Interviewer: The target is a B3/B4 tRNA-binding domain-containing protein from a Deltaproteobacteria bacterium, and the binder is a nanobody.
Target sequence: MEYEVEPLLRSLFRFAVAEIDGIGVEASPPELKEEISRRVGKQLGAYIGKPLGEIERIARMRKTFKALGLDPARIRPSSEAILRRVLLDRHLPSVNSVVDTGNLLVLTAHLPIGLYDPRGISGRTIRFRRGHALERFRAVGGREIRIPGLCVAADERGAFGSPVYDAERTRIQFSTSSLILVAYAPASLSLSELSDFLDEACRTICRFNGGEVITAQTI
Starting nanobody, numbered straight along its chain: QVQLQESGGGLVQPGGSLRLSCAASGRTFSKDAWSWFRQAPGKEREFVAVAFGSGGQTFYADSVQGRFTVSRDDAKNTVYLQMNSLKPEDTAVYYCAIFTLRNGRWGIAYWGQGTQVTVSA

This is the structural model for those sequences.
């Protein structure tokens, strides 16, 4: 895949992208469930009862959303939304081994992460751009979601991913054998930090899901 | 008016055990979360353990996992902290605290006055 970034977004976001082939998607194994349970416990111990804006990566992403003219309290980055759910419910539901690994990574890094099945992507170029005024897509779960002004990942058919919502057409399924990972980082995060995270994310995905990293890069 | 009173602190040798108690008065807290925090001299107050009423889940700081056990007796409106294999670094004032759920968030509503635990040879 080729990756392009709209000039407006270059000052606000950094993107880490990886392409991984030969993955196996299954119900999450006990080892992954135990790792997630341990991570949930650590997040509870560190952050229960605390304002989440004290977490640097969450604070920076909120500032990035505000710079786009978005209210992060109304359009919540997925990294924050997942942490809030864990702090309230003390648990994350299991979906499949790939999605669960993604949630483990989000809980560890406090960065929004998208995992996309490339079978649902049209063309050979992924564009990171702002959502158009009337743009929407069918999100995972079936709801139509409006995305004007939001940072999105788009193909020839339009937006399919974002730091908030993901489209149903690129969702990870049990039949999925390749994936594209996108980490949506605030531009204030250093390139070395983001690259280190990307390397760890790729190792973690392959550990629990198999496969081989084809490309990994920061954009 | 809610009051939390800790007890059971004291001086103990490394490797020893203590059991802390915290009794609440003023209302019952069967649906709330009971927790323990501690503060060593010159350090910030840190989380130790929490026991939730709903679902019965407990969570611990990494530094005490496997050595401390939090439990609650809702009939007595009391939380306990069993501390085993105590180390000098466990020396602190231990505080009982109650988390309540407000507007979809857990927050600390009440603090106790604290009980001293000292671990030294």
């Amino acid at each position: 895949m080729e990756y392009e970034v709209e000039p407006l977004l270059r000052s606000l976001f950094r993107f880490a992208v990886a392409e991984i082939d030969g993955i196996g998607v299954e119900a999450s194994p006990p080892e992954l469930k135990e790792e997630i349970s341990r991570r949930v416990g650590k997040q509870l111990g560190a952050y229960i009862g605390k304002p989440l804006g004290e977490i640097e990566r969450i604070a920076r992403m909120r500032k990035t959303f505000k710079a786009l003219g978005l209210d992060p309290a109304r359009i919540r980055p997925s990294s924050e939304a997942i942490l809030r759910r864990v702090l309230l419910d003390r648990h994350l539901p299991s979906v499949n081994s790939v999605v669960d690994t993604g949630n483990l990574l989000v809980l560890t890094a406090h960065l929004p992460i998208g995992l996309y099945d490339p079978r649902g992507i049209s063309g050979r170029t992924i564009r990171f751009r702002r959502g158009h005024a009337l743009e929407r897509f069918r999100a995972v779960g079936g709801r139509e979601i409006r995305i004007p002004g939001l940072c999105v990942a788009a193909d020839e058919r339009g937006a399919f991913g974002s730091p908030v919502y993901d489209a149903e057409r690129t969702r990870i399924q049990f039949s999925t054998s390749s994936l594209i990972l996108v980490a949506y980082a605030p531009a204030s995060l250093s390139l070395s930090e983001l690259s280190d995270f990307l390397d760890e994310a790729c190792r973690t995905i392959c550990r629990f899901n198999g496969g081989e990293v084809i490309t990994a890069q920061t954009i | 008016q809610v009051q939390l009173q800790e007890s059971g602190g004291g001086l103990v040798q490394p490797g020893g055990s203590l059991r802390l108690s915290c009794a609440a008065s003023g209302r019952t807290f069967s649906k709330d979360a009971w927790s323990w925090f501690r503060q060593a001299p010159g350090k910030e107050r840190e989380f130790v353990a929490v026991a939730f009423g709903s679902g019965g889940q407990t969570f611990y700081a990494d530094s005490v996992q496997g050595r401390f056990t939090v439990s609650r007796d809702d009939a007595k409106n009391t939380v306990y902290l069993q501390m085993n294999s105590l180390k000098p670094e466990d020396t602190a004032v231990y505080y009982c605290a109650i988390f309540t759920l407000r507007n979809g968030r857990w927050g600390i509503a009440y603090w106790g006055q604290g009980t001293q635990v000292t671990v030294s040879a």
Every structure here is computed, and every shift in binding is read from how a structure prediction model rates that variant's interface, so nothing is measured. The first variant makes one change in CDR3, G to W at position 104. What happens?

Designer: The predicted effect is strongly negative, so the starting design stays as the template. In the template, G104 only grazes the target's L88. With W there, the model no longer settles on a trustworthy placement of the nanobody, so there are no new contacts to read. W is the largest side chain, and it may simply need more room than this spot offers.

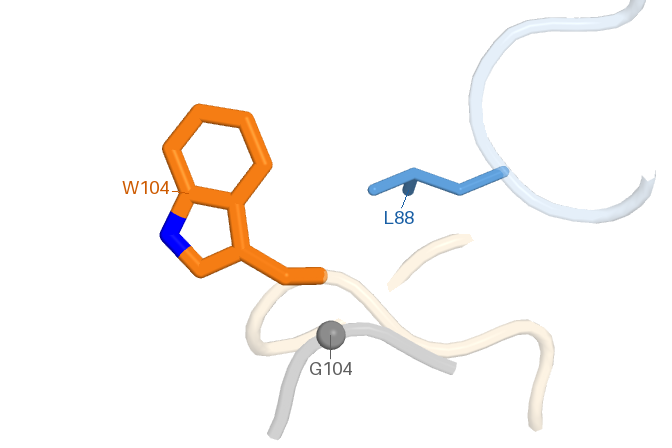
The change from G to W at position 104 near the target's L88, with the old side chain gray, the new one orange and the target's residues blue. Here and below, any dashes link polar atoms that lie close in one sampled model; only those that persist from model to model count as bonds in the text.

Interviewer: The next variant has two changes in CDR3: F to Y at position 99 and R to K at position 105.

Designer: Strongly negative again, as predicted, and the template is unchanged. F99 rests against the target's I48, while R105 sits near the target's R84, positive beside positive. The binding pose becomes uncertain once both are replaced. Y adds a polar hydroxyl to a ring that faces a greasy residue, which may be unwelcome, and K keeps the awkward positive charge. The two changes come together, so neither can be blamed alone.

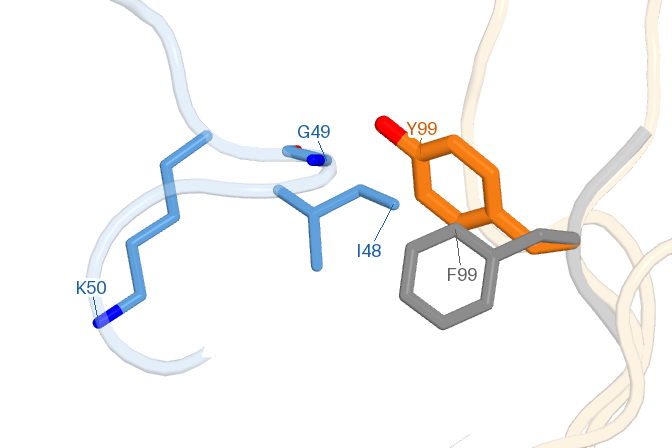
The change from F to Y at position 99, laid onto the template's pose, with the target's I48, G49 and K50.

Interviewer: Now CDR2, with a single change: F to K at position 59.

Designer: The predicted effect is negative, and large. F59 lies against the target's G41, L44 and R90, and K59 leaves the model without a dependable pose. Here the change stands alone, so the loss belongs to it. A likely reason is that K gives up a broad aromatic surface and brings a positive charge towards R90, which is positive too. F59 stays in the template.

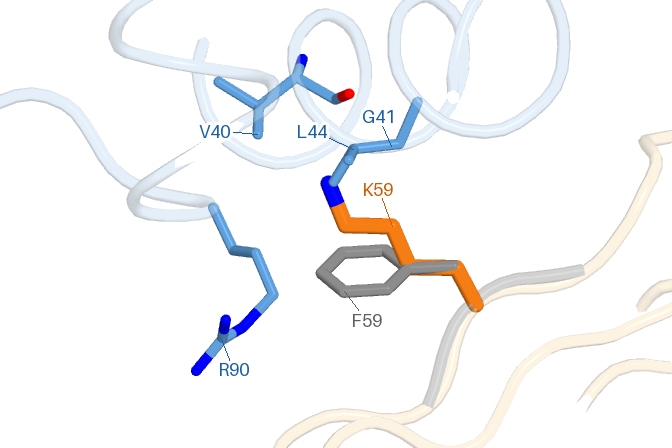
The change from F to K at position 59, laid onto the template's pose, with the target's V40, G41, L44 and R90.

Interviewer: Back to position 104, this time G to Y.

Designer: Here the predicted effect is close to neutral, and the template stays as it is. Y104 does more than G104 did, since it now rests against the target's L88 instead of just brushing it. That extra contact brings no predicted gain. Still, the position evidently accepts an aromatic ring smaller than W.

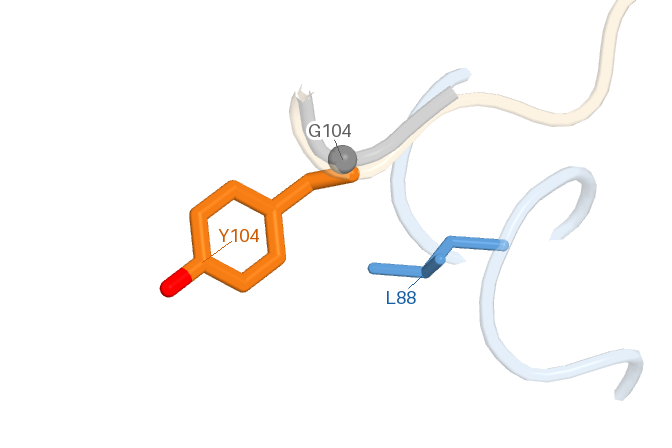
The change from G to Y at position 104, with the target's L88.

Interviewer: The next variant carries three changes: F to L at position 52, R to K at position 105 and G to D at position 107.

Designer: A strongly negative effect is predicted, and none of the three is carried forward. F52, in CDR2, touches the target's I48 and R90. R105 sits near R84, and G107 makes only slight contact with the target's G49. The variant has no reliable pose. L is greasy but smaller than F and has no ring, so it may cover I48 and R90 less well, though the three changes can't be separated.

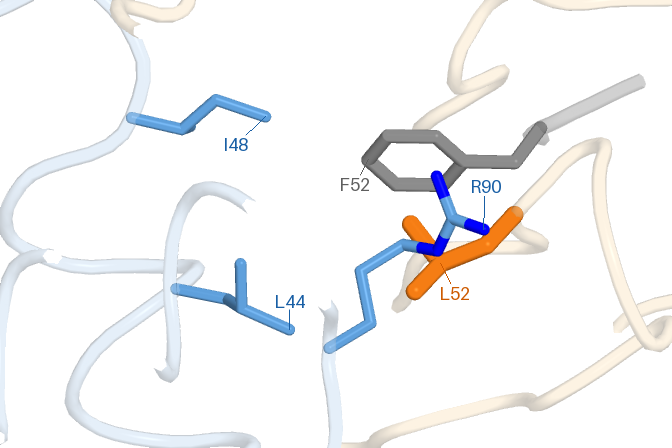
The change from F to L at position 52, with the target's L44, I48 and R90.

Interviewer: Another set of three: F to R at position 52, F to L at position 59 and L to R at position 101.

Designer: The prediction turns sharply negative, and the template holds. Two aromatic residues of CDR2 go at once: F52, against the target's I48 and R90, and F59, against G41, L44 and R90. L101, in CDR3, has only a light touch on L88. Again the model can't place the nanobody with confidence. R52 would set a positive charge near the positive R90, a plausible problem, but the share of each change is unknown.

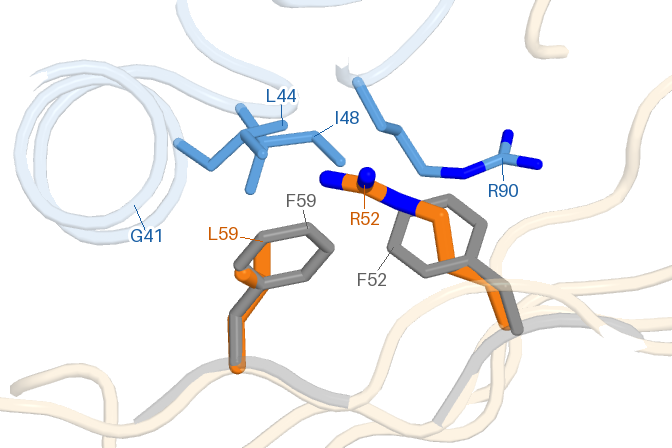
The changes from F to R at position 52 and F to L at position 59, laid onto the template's pose, with the target's G41, L44, I48 and R90.

Interviewer: What about S to G at position 54, F to R at position 99 and R to K at position 105?

Designer: Also strongly negative by prediction, with no pose to trust, so the template remains. S54 bonds to the target's R90 through its own backbone, which G could in principle still do. The starker switch is at position 99, where a charged side chain replaces the ring that meets I48. That may be costly, but the variant doesn't isolate it.

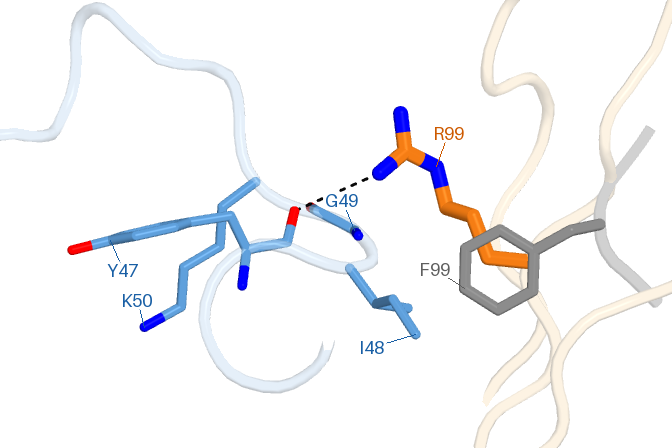
The change from F to R at position 99, with the target's Y47, I48, G49 and K50.

Interviewer: Position 54 again, S to D, together with R to Q at position 105.

Designer: Almost no predicted effect, so neither change is kept. The contacts do shift. D54 keeps the backbone hydrogen bond to the target's R90 and adds a salt bridge to it, negative to positive. Q105 removes a positive charge from the neighborhood of R84 and touches that residue only lightly. Both sound helpful on paper, yet the contacts don't explain why the pair brings no gain.

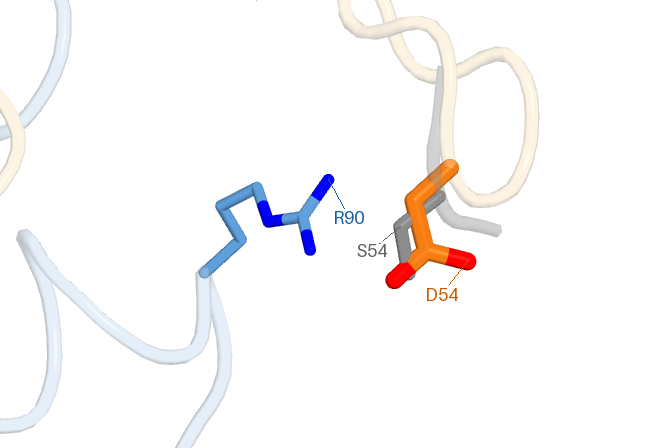
The change from S to D at position 54, with the target's R90.

Interviewer: A single change in CDR3 next: W to R at position 106.

Designer: This one is strongly negative in the prediction, and W106 stays. In the template its ring lies against the target's I48, and its side chain hydrogen-bonds to the backbone of L88. With R106 the model finds no pose it can stand behind. R can form hydrogen bonds, but it lacks the greasy aromatic surface that suits I48, which is probably what matters here.

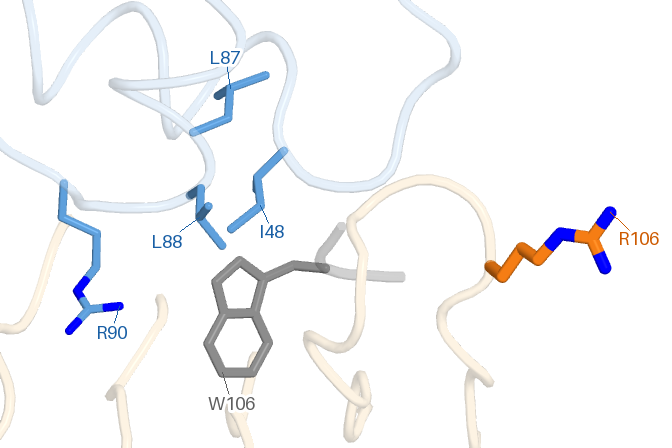
The change from W to R at position 106, laid onto the template's pose, with the target's I48, L87, L88 and R90.

Interviewer: Then F to W at position 52, F to N at position 99 and G to Q at position 104.

Designer: Strongly negative, the model predicts, and the template doesn't move. W52 keeps an aromatic ring where F52 met the target's I48 and R90, but a larger one. N99 swaps a greasy ring for a small polar group beside I48, which looks like a poor match. Q104 replaces a residue that hardly meets L88. The pose is unsettled, and the damage can't be assigned to any one change.

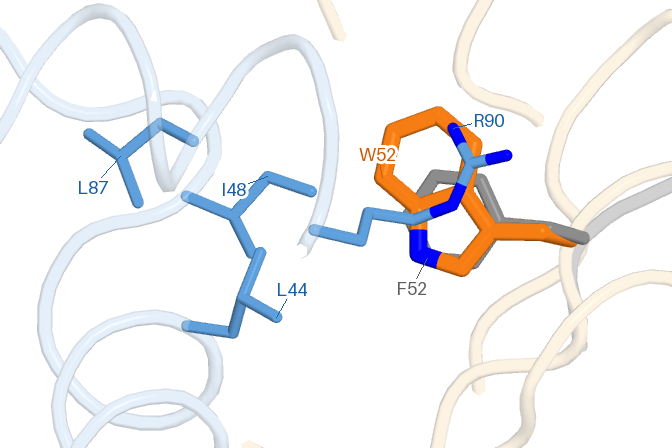
The change from F to W at position 52, laid onto the template's pose, with the target's L44, I48, L87 and R90.

Interviewer: S to D at position 54 comes up once more, now with its CDR2 neighbor, G to R at position 55.

Designer: The predicted effect is positive, and this variant becomes the new template. D54 forms a salt bridge with the target's R90. G55 had no lasting contact, whereas the side chain of R55 hydrogen-bonds to the backbone of the target's D89. R55 also sits near the positive R90, which should count against it, though the neighboring D54 may soften that. The gain belongs to the pair, as neither change is tested alone.

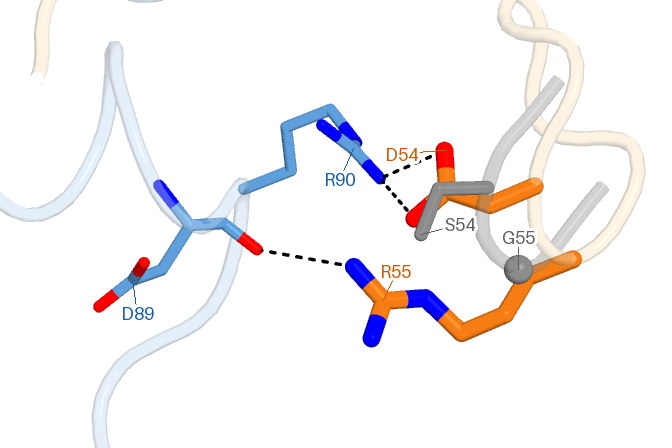
The changes from S to D at position 54 and G to R at position 55, with the target's D89 and R90.

Interviewer: On that template, a lone change in CDR3: G to T at position 107.

Designer: Positive again by prediction, and T107 is carried forward. The contacts don't say why, because neither G107 nor T107 holds a steady contact with the target. T is less flexible than G, so a steadier loop is possible, but that is only a guess.

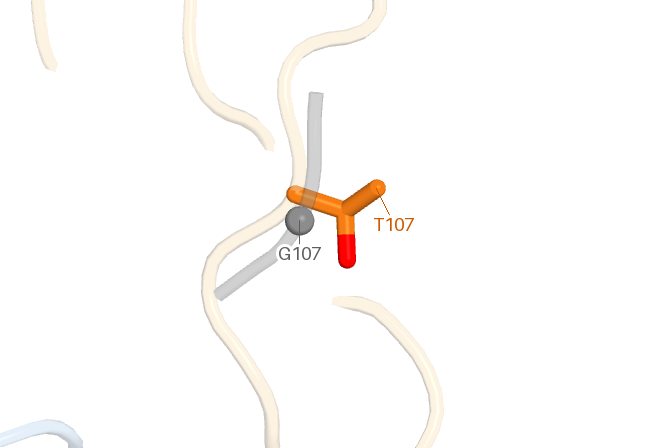
The change from G to T at position 107, with no target residue close enough to be drawn.

Interviewer: Three changes follow: F to L at position 52, Q to A at position 57 and G to F at position 104.

Designer: A large negative effect is predicted, and the template stays put. F52 still covers the target's I48 and R90, and Q57 hydrogen-bonds to R90. A57 has no side-chain group able to make that bond, so its loss may contribute. F104 joins them at the spot near L88. No firm pose emerges, and the three effects remain tangled.

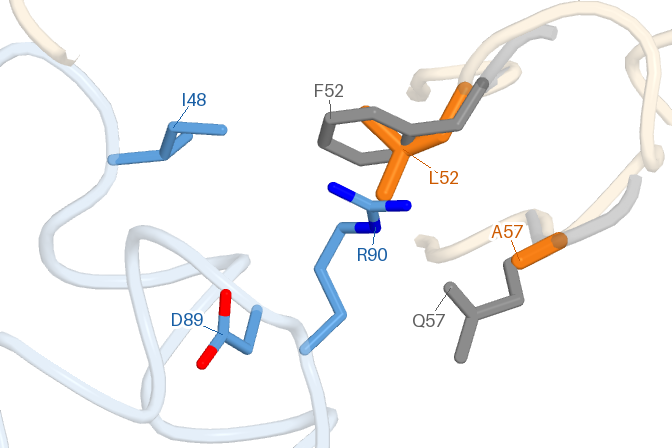
The changes from F to L at position 52 and Q to A at position 57, laid onto the template's pose, with the target's I48, D89 and R90.

Interviewer: How about G to R at position 104 with W to Y at position 106?

Designer: Predicted binding hardly moves, so the template is kept. R104 settles against the target's L88. Y106 still rests on I48 and gains a hydrogen bond to R90, but the contacts W106 made with L88, including the bond to its backbone, are gone. F47, in the framework, also loses its contact with I48. Gains and losses may roughly cancel. Y, unlike R, keeps an aromatic ring at position 106.

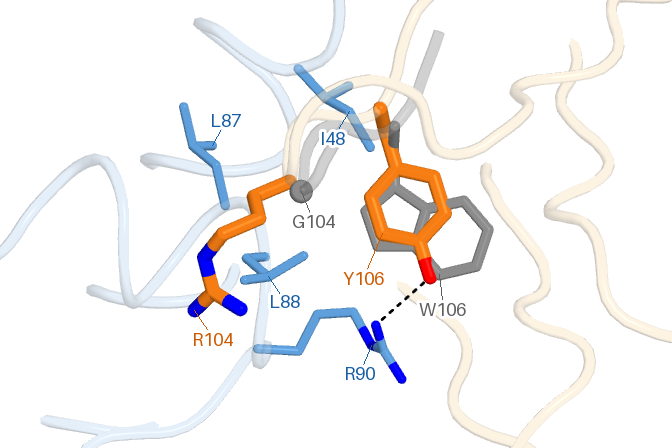
The changes from G to R at position 104 and W to Y at position 106, with the target's I48, L87, L88 and R90.

Interviewer: The next variant combines D to G at position 54, Q to D at position 57 and F to N at position 99.

Designer: The predicted effect is negative, though less severe than in the variants that lose their pose. G54 gives up the salt bridge to the target's R90, and D57 forms one in its place. N99 only skims I48 and G49, where F99 sat firmly. W106 gains a backbone-to-backbone hydrogen bond with G49. Since a salt bridge to R90 survives, the weaker contact at position 99 may be part of the cost, but the changes arrive together. The template is unchanged.

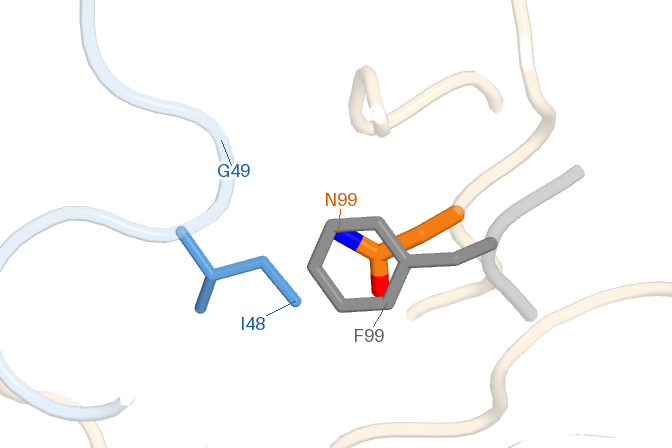
The change from F to N at position 99, with the target's I48 and G49.

Interviewer: And F to E at position 52 with G to Y at position 104?

Designer: Strongly negative in the prediction, with no dependable pose, and nothing is kept. E52 could in principle attract the positive R90 of the target, but it can't offer I48 the greasy ring that F52 does. Y104 was close to neutral alone on an earlier template. That points towards E52 as the problem without proving it.

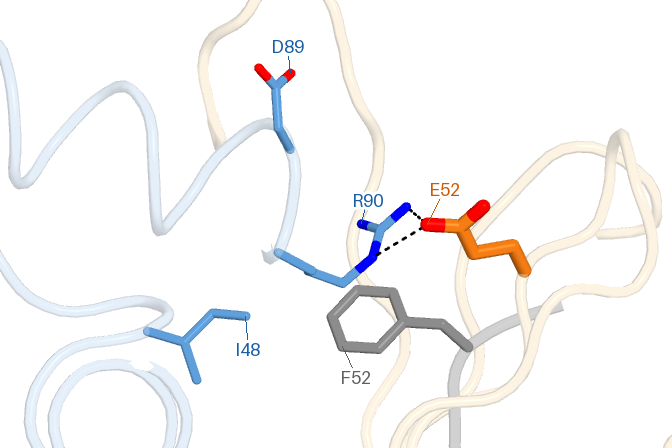
The change from F to E at position 52, with the target's I48, D89 and R90.

Interviewer: Three more changes: G to N at position 56, G to R at position 104 and A to G at position 109.

Designer: The predicted effect is positive, and all three enter the template. R104 lies along the target's L88, where G104 made only faint contact. Positions 56 and 109 have no steady contact before or after. Elsewhere F52 gains L44, while F47 loses I48 and F59 loses G41. The new contact at L88 may help, but the gain can't be credited to R104 alone.

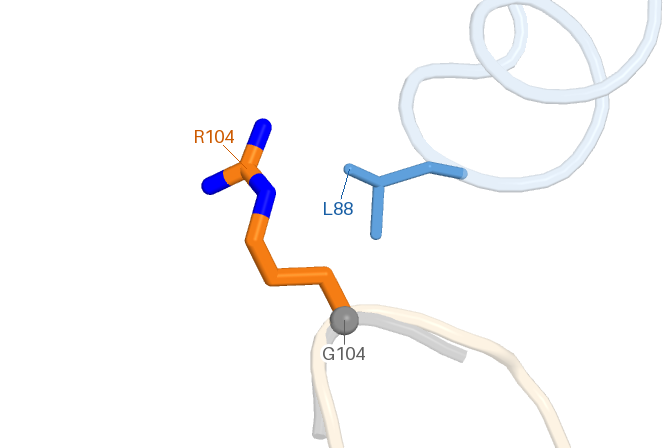
The change from G to R at position 104, with the target's L88.

Interviewer: Where does that leave the design?

Designer: That variant is the overall best, with a strongly positive predicted effect relative to the start. It carries D54, R55, N56, R104, T107 and G109, and the model places it with confidence. D62, a framework residue that never changed, now appears in a salt bridge with the target's K42.
Final design: QVQLQESGGGLVQPGGSLRLSCAASGRTFSKDAWSWFRQAPGKEREFVAVAFGDRNQTFYADSVQGRFTVSRDDAKNTVYLQMNSLKPEDTAVYYCAIFTLRNRRWTIGYWGQGTQVTVSA

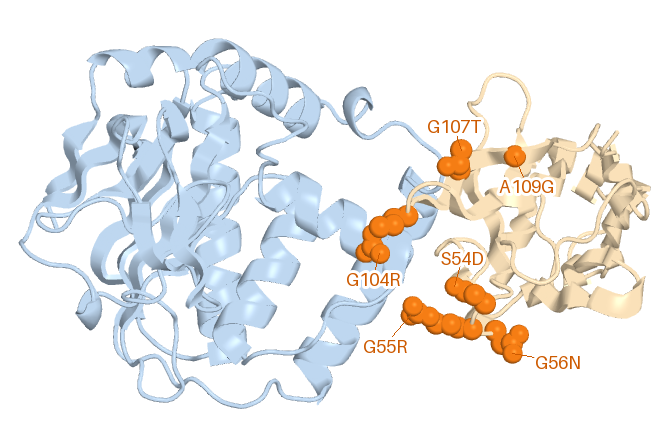
The whole final complex, with the target pale blue, the binder pale orange and the side chains that differ from the start shown as orange spheres.

Interviewer: So what does this target want from a binder?

Designer: The predictions favor an aromatic core around the target's I48, L44 and R90. F59 and W106 have the clearest support, because K59 and R106 are each strongly negative alone. Y106 is tolerated alongside R104, so a ring seems to matter there. F is also favored at positions 52 and 99, where every replacement falls in a negative variant, though always in company.

Around that core, the predictions favor polar partners for R90: an acid at position 54, best supported when paired with R55, and Q at position 57. Position 104 accepts Y or R against L88 but not W. T107 helps for reasons the contacts don't show.

What to avoid is putting a positive charge in place of the core aromatics. K at position 105 is doubtful too, since it appears only in strongly negative variants, but never alone. And a new contact is no guarantee: Y104 and the D54 and Q105 pair both improve the contacts on paper without improving the prediction.